Nanobody variants against a Eubacteriales response regulator

The target is a Eubacteriales response regulator containing a CheY-like receiver domain and a GGDEF domain, and the sequence here may be just one domain of it. The site is mostly helical and mixes hydrophobic, polar and charged side chains.

Target sequence: MSHYLDKLKAGGVDVSGTMDRFMNNEDLYKRILKKFLADTSFSDAAKAKEEGRDEDAQMYIHTLKGVSANLGLTPIFTITDEMMQHFRSDNLEAAYGLFDPLKETYDKFIKLINEI

Starting nanobody (VHH), the first lead: EVQLVESGGGLVKPGGSLRLSCAASGFSISKFLLAWFRQAPGKEREFVSAIFDNGLTDYVDSVKGRFTISRDNAKNSLYLQMNSLRAEDTAVYYCAALGRKTDTGVGDPYWGQGTLVTVSS

Here is the predicted structure of the unmutated complex.
């Protein structure tokens, strides 16, 4: 019954801390986590970057950070948090330099969430 | 200091509509996963709907198409528009802010005290 949580933990999710917020309701967490598959924040950020819309890109990364924090997707949160620190210090090159690691991590979680 | 206060509950006939509001104070809802739950007499609290900070929504199947969750971060408020109400929707409705532990290490979600919705002929 709970082996999908083991897969998420192996992928870097803070399962115990996240389950506390979801009242230890595994079905609720899975339901809400599946909604992450509908997230467009990463693709919207990538498109904004390509089109030179830097304020929009920052907004979408900030949104992805928030969603990942809410769901306990710690590897995504960590990268997006660092990107936001770079955005706030006007270091656009450093922020955008994290897009490739972010994409790799994001794609891994999309695949993992699809399998549960 | 931290409060979620529901309002808008009441008595309504089957097929009617109600709009619930949930006003937050003492914190900003902007980064939270927000949700509505309900508890009918003698039953466990059950999930109704959630809305992410990015606007994504989810609904339990029994309310899908009839209920609409929304948020207004500028007003620090969460809403639930309930249409085509049925007797089975009778419950105390609770709003909740689920998505984040505080910096103080308190891990509990924030809950309102509830507003009663009664659907009866």
């Amino acid at each position: 019954m709970s082996h999908y949580l083991d897969k998420l933990k192996a992928g870097g999710v803070d399962v115990s801390g996240t389950m506390d917020r979801f009242m230890n309701n595994e079905d609720l967490y899975k339901r809400i986590l599946k909604k992450f598959l509908a997230d467009t924040s990463f693709s919207d950020a990538a498109k904004a970057k390509e089109e030179g819309r830097d304020e929009d890109a920052q907004m979408y990364i900030h949104t992805l950070k928030g969603v990942s924090a809410n769901l306990g997707l710690t590897p995504i949160f960590t990268i997006t948090d660092e990107m936001m620190q770079h955005f706030r210090s006007d270091n656009l090159e450093a922020a955008y330099g994290l897009f490739d690691p972010l994409k790799e991590t994001y794609d891994k979680f999309i695949k993992l969430i699809n399998e549960i | 200091e931290v409060q979620l206060v529901e309002s808008g509950g009441g008595l309504v006939k089957p097929g009617g509509s109600l709009r619930l509001s949930c006003a937050a104070s003492g914190f900003s809802i902007s980064k939270f996963l927000l949700a509505w739950f309900r508890q009918a007499p003698g039953k466990e609290r059950e999930f109704v709907s959630a809305i992410f900070d990015n606007g994504l929504t989810d609904y339990v199947d029994s309310v899908k198409g009839r209920f609409t969750i929304s948020r207004d971060n500028a007003k620090n408020s969460l809403y639930l528009q309930m249409n085509s109400l049925r007797a089975e929707d009778t419950a105390v409705y609770y709003c909740a802010a689920l998505g984040r532990k505080t910096d103080t290490g308190v891990g509990d979600p924030y809950w309102g005290q509830g507003t009663l919705v009664t659907v009866s002929s």

Every structure and binding outcome here comes from computation, not experiment. Numbering is sequential along each chain and follows no antibody scheme. Target residues are labelled as such, and all others are the binder's.

At the start, framework residues F37, F47 and W111 cover target M23, L28, R31 and I32, while L33 in CDR1 rests on target F22. CDR2 meets a stretch from target R31 to D39, along with target T63 and L71.

The CDR3 edits G99Q, R100Y and G107D leave the binder's predicted hold looser than the current lead's. All three original residues skim target R21, and the first two also skim target N70. The variant has no reliable placement, so the loss cannot be traced to one edit.

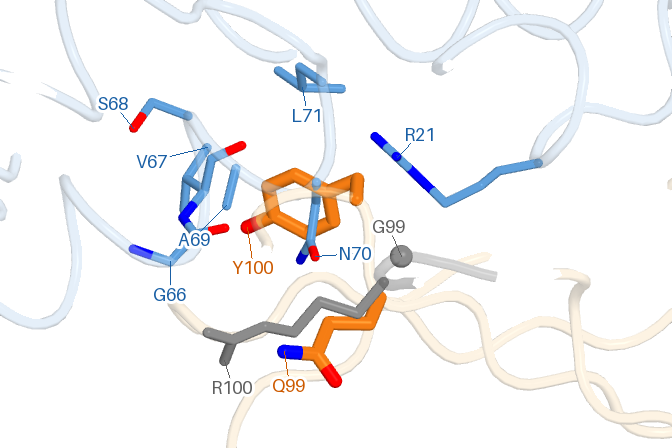
R100Y and G99Q, overlaid on the earlier pose near target R21 and N70, with old side chains gray, new ones orange and target residues blue. Only one of the repeated predictions is pictured each time, with dashes for its possible hydrogen bonds; the discussion ignores those that don't recur across predictions.

Following K31H, L33N and F52Y, the modelled complex is much less stable. K31 in CDR1 is peripheral, but L33 contacts target F22, and F52 in CDR2 lies against target I32, K35 and L71. Adding polarity to these largely hydrophobic contacts may be the cost, though no dependable pose confirms it.

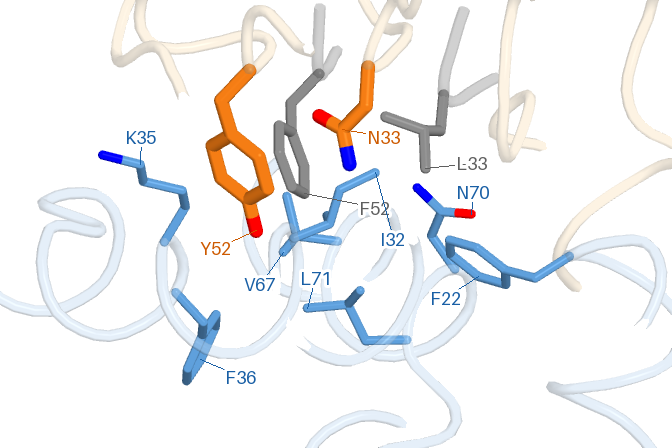
F52Y and L33N near target F22, I32, K35 and L71.

Relative to the current lead, the L33V, L56V and G99K variant is predicted to bind much worse. The valines shorten side chains that reach target F22 and A38, and the lysine adds positive charge near target R21. Any could hurt, and the new contacts are uncertain.

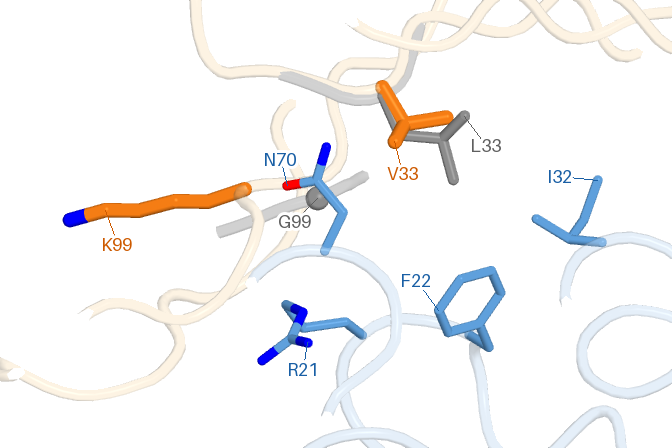
L33V and G99K, overlaid on the earlier pose near target R21 and F22.

If L33T alone is made, the binder is expected to bind much worse. It no longer settles convincingly on the target. Threonine is shorter and more polar than leucine, so it probably cannot cover the ring of target F22.

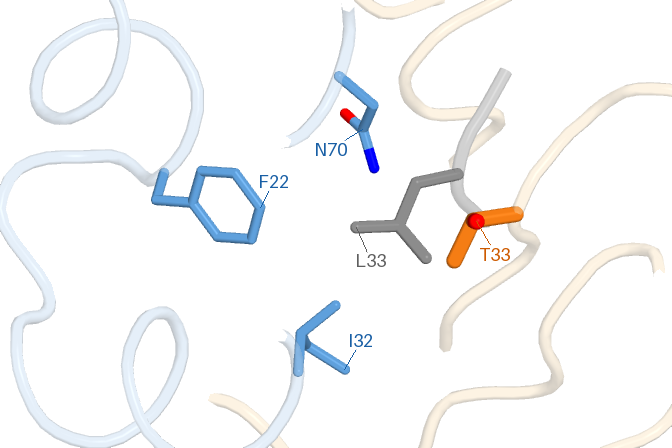
L33T beside target F22, I32 and N70.

The N54I variant performs worse than the current lead in the predictions. In CDR2, N54 touches target T63 and hydrogen-bonds to target D39. Isoleucine contacts target T63 and V67 but cannot make that bond. Elsewhere, D58 gains a salt bridge to target K35 and L98 reaches target F22, while F47 leaves target I32. The losses apparently outweigh the gains.

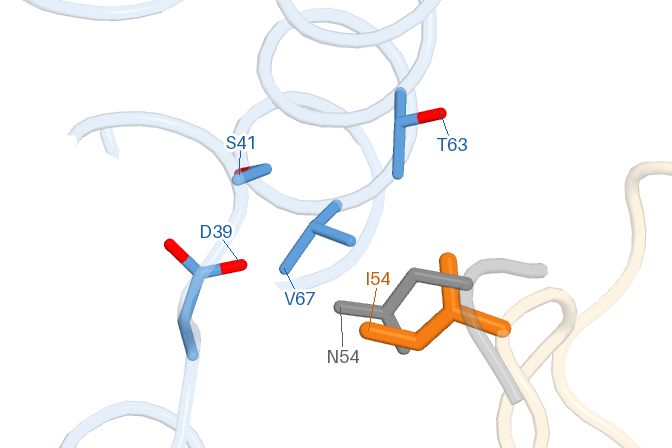
N54I beside target D39, T63 and V67.

D58Y leaves the computed hold far looser. D58 in CDR2 lies against target R31 and K35 and forms a salt bridge with the arginine. The tyrosine variant cannot be placed reliably, and the missing negative charge beside this basic pair is a likely cause.

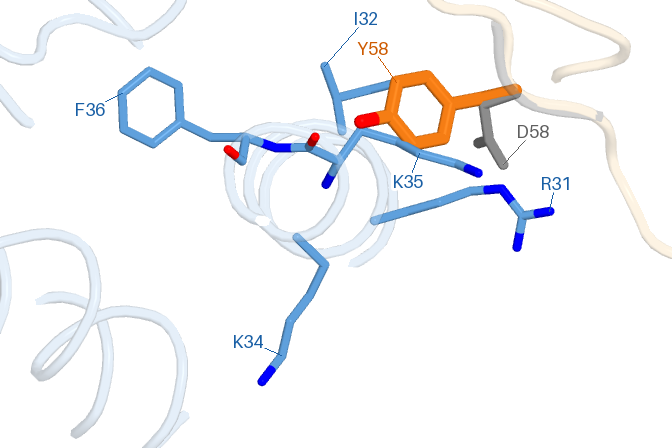
D58Y, overlaid on the earlier pose near target R31 and K35.

Following L33Y, the complex is predicted to be much less stable. No trustworthy arrangement replaces the leucine's contact with target F22. Since both smaller threonine and larger tyrosine fare badly, the position seems to need a medium-sized nonpolar side chain.

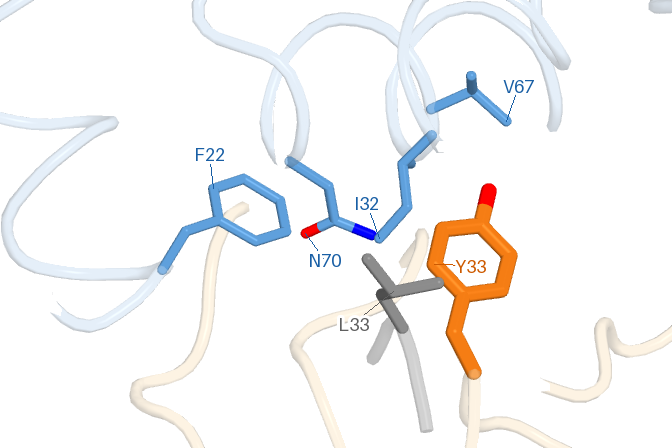
L33Y near target F22, I32 and V67.

Relative to the current lead, N54D is predicted to bind much worse. Aspartate keeps asparagine's shape but swaps a hydrogen-bond donor for a negative charge next to target D39. Repulsion is plausible, although the new pose is unresolved.

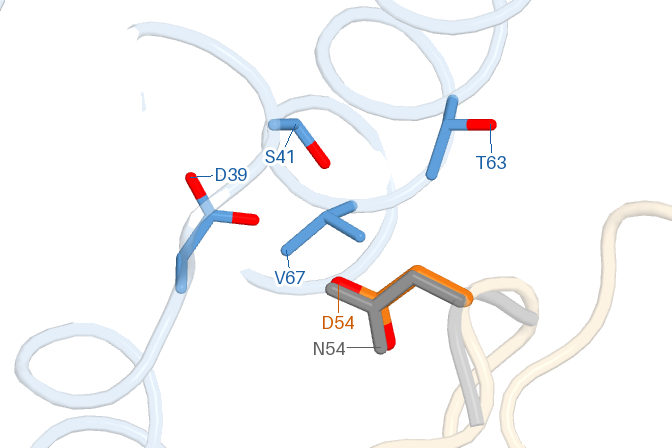
N54D, overlaid on the earlier pose near target D39 and T63.

With L33V, G99W and R100D, the binder is expected to bind worse. These edits trim the side chain on target F22 and put bulk and an acid near target R21 and N70. The model yields no firm contacts, and their effects cannot be separated.

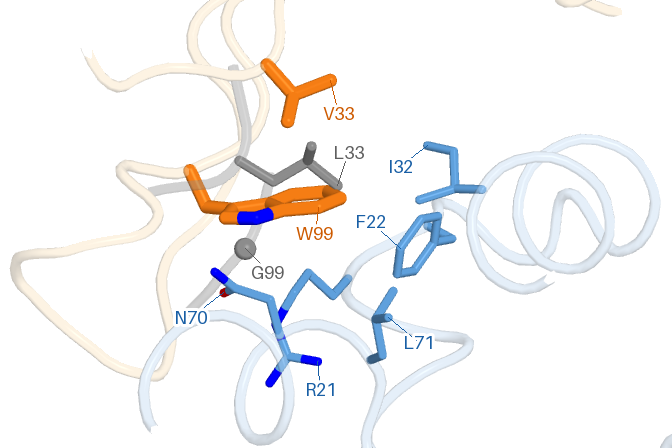
G99W and L33V near target R21, F22 and N70.

The D53S variant performs far better in the predictions and becomes the current lead. D53 in CDR2 only grazes target V67 and N70, whereas serine hydrogen-bonds to that asparagine, including through backbone. P109 in CDR3 also settles onto target M23. A small neutral hydroxyl probably fits where a carboxylate is costly to bury.

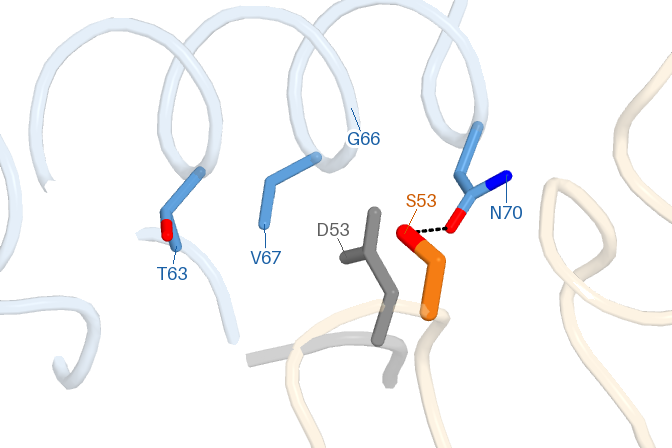
D53S beside target V67 and N70.

A50G, R100K and P109E together leave the predicted hold far looser. Position 50 in CDR2 loses its faint contact with target I32, position 100 leaves target A69, and E109 merely brushes target M23, where proline sat snugly. K101 now leans on target R21. Lost nonpolar contact may explain the drop, but no edit is isolated.

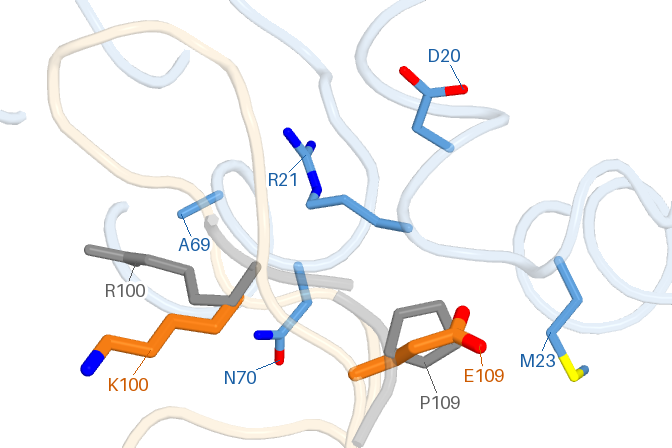
R100K and P109E near target R21, M23 and A69.

Following G99Y, the modelled complex is less stable. Tyrosine presses on target R21, F22, A69 and N70, which glycine only skims, and reaches target G72. Backbone hydrogen bonds form from Y99 to target N70 and from V106 to target R21, but P109 loses target M23. With so much gained, the contacts do not readily explain the result.

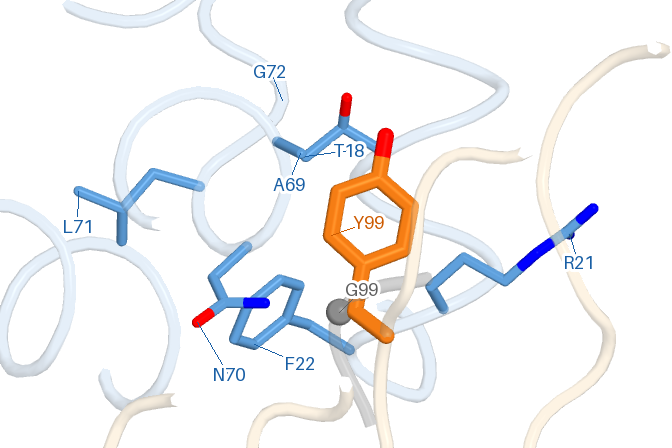
G99Y among target R21, F22, A69, N70 and G72.

Relative to the current lead, R100W is predicted to bind about the same and is not kept. Arginine and tryptophan both rest on target A69, suggesting that this contact does not need a charge.

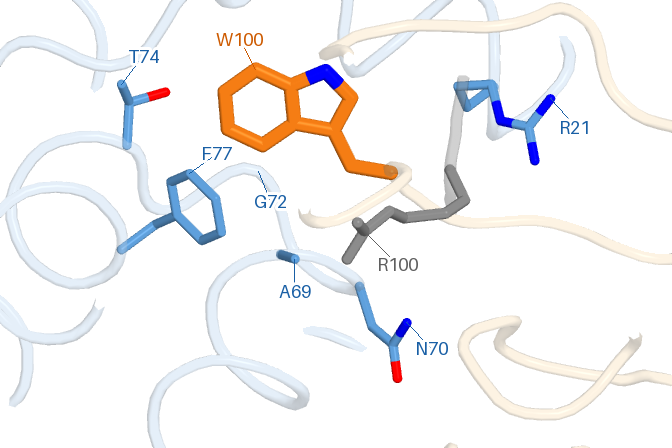
R100W near target R21, A69 and N70.

If K101G is made, the binder is expected to bind better, and this variant becomes the current lead. The CDR3 lysine grazes target R21, while glycine lies lightly by target K65, A69, N70 and F77. These faint contacts explain little, though removing a positive charge near arginine or freeing the loop may help.

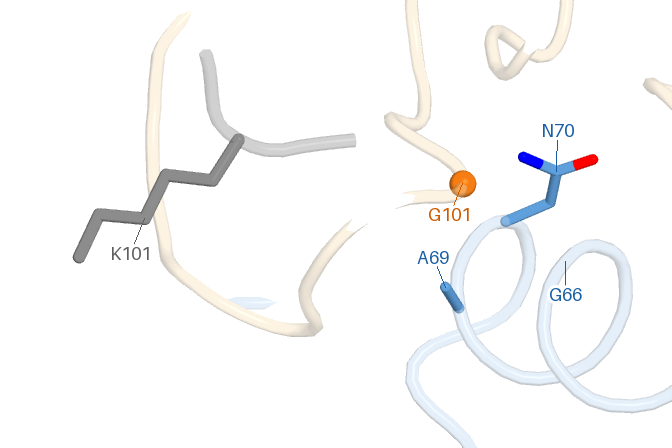
K101G near target G66, A69 and N70, with the old binder overlaid on the new pose.

The R100N variant performs on par with the current lead in the predictions and is not kept. Both side chains only skim target R21, A69 and N70. T104 gains contact with target G72 and a hydrogen bond to target T74, without evident benefit.

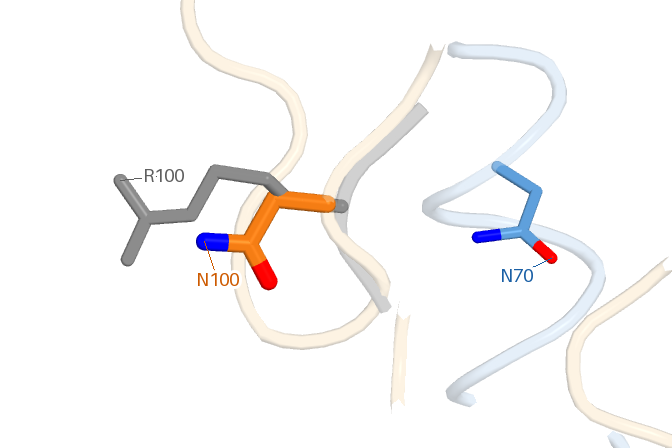
R100N beside target N70.

K31E, N54S and D108G leave the predicted hold tighter, and all three are carried forward. E31 keeps a backbone hydrogen bond to target N70. S54 keeps the bond to target D39 but comes off target T63 and V67. G108 grazes target R21, whereas D108 had no lasting contact. Nearby, F52 trades target N70 and L71 for target F36, L56 gains target K35, L98 gains target M23, and F47 leaves target I32. No single edit can take the credit.

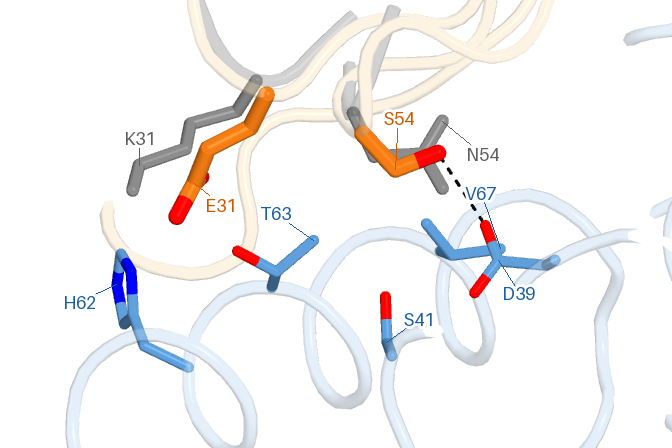
N54S and K31E near target D39, H62 and T63.

Following L56N, the modelled complex is less stable. The CDR2 leucine lies across target K35, A38 and D39, while asparagine hardly reaches the latter two, and S54 loses its bond to target D39. F47 and F52 regain target I32 and L71 respectively, apparently too little to replace leucine's nonpolar cover and that bond.

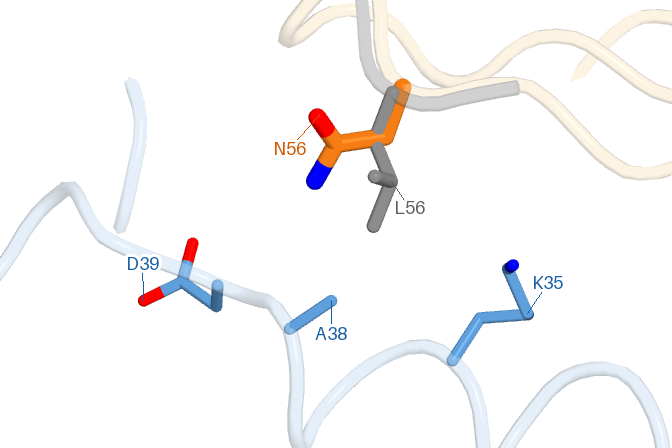
L56N beside target K35, A38 and D39.

The best design overall carries K31E, D53S, N54S, K101G and D108G. It has a confidently modelled interface and is predicted to bind far better than the start.

Final sequence: EVQLVESGGGLVKPGGSLRLSCAASGFSISEFLLAWFRQAPGKEREFVSAIFSSGLTDYVDSVKGRFTISRDNAKNSLYLQMNSLRAEDTAVYYCAALGRGTDTGVGGPYWGQGTLVTVSS

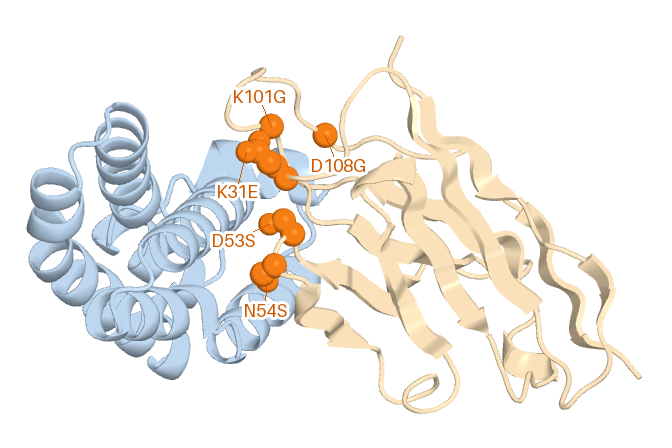
The whole final complex, with the target pale blue, the binder pale orange and side chains that differ from the start as orange spheres.

The predictions favor a binder that covers target F22, M23 and L28 with hydrophobic side chains, here L33, F37, F47, L98, P109 and W111. In CDR2, aromatic F52 sits against target I32, K35, F36 and V67, and leucine is preferred to asparagine at 56. Around these contacts, the predictions favor an acid at 58 for target R31, flanked by backbone hydrogen bonds from T57 and Y59, and a neutral donor such as serine or asparagine at 54 for target D39. Serine at 53 brings the largest single-edit gain, although its bonds to target N70 are not among the final model's main contacts. Glycine is preferred to lysine at 101, while position 100 tolerates quite different side chains.

The changes to avoid, by the same predictions, are a polar or bulky replacement for L33, aspartate at 53 or 54, loss of the donor at 54 or the acid at 58, and tyrosine at 99, despite the extra surface it touches.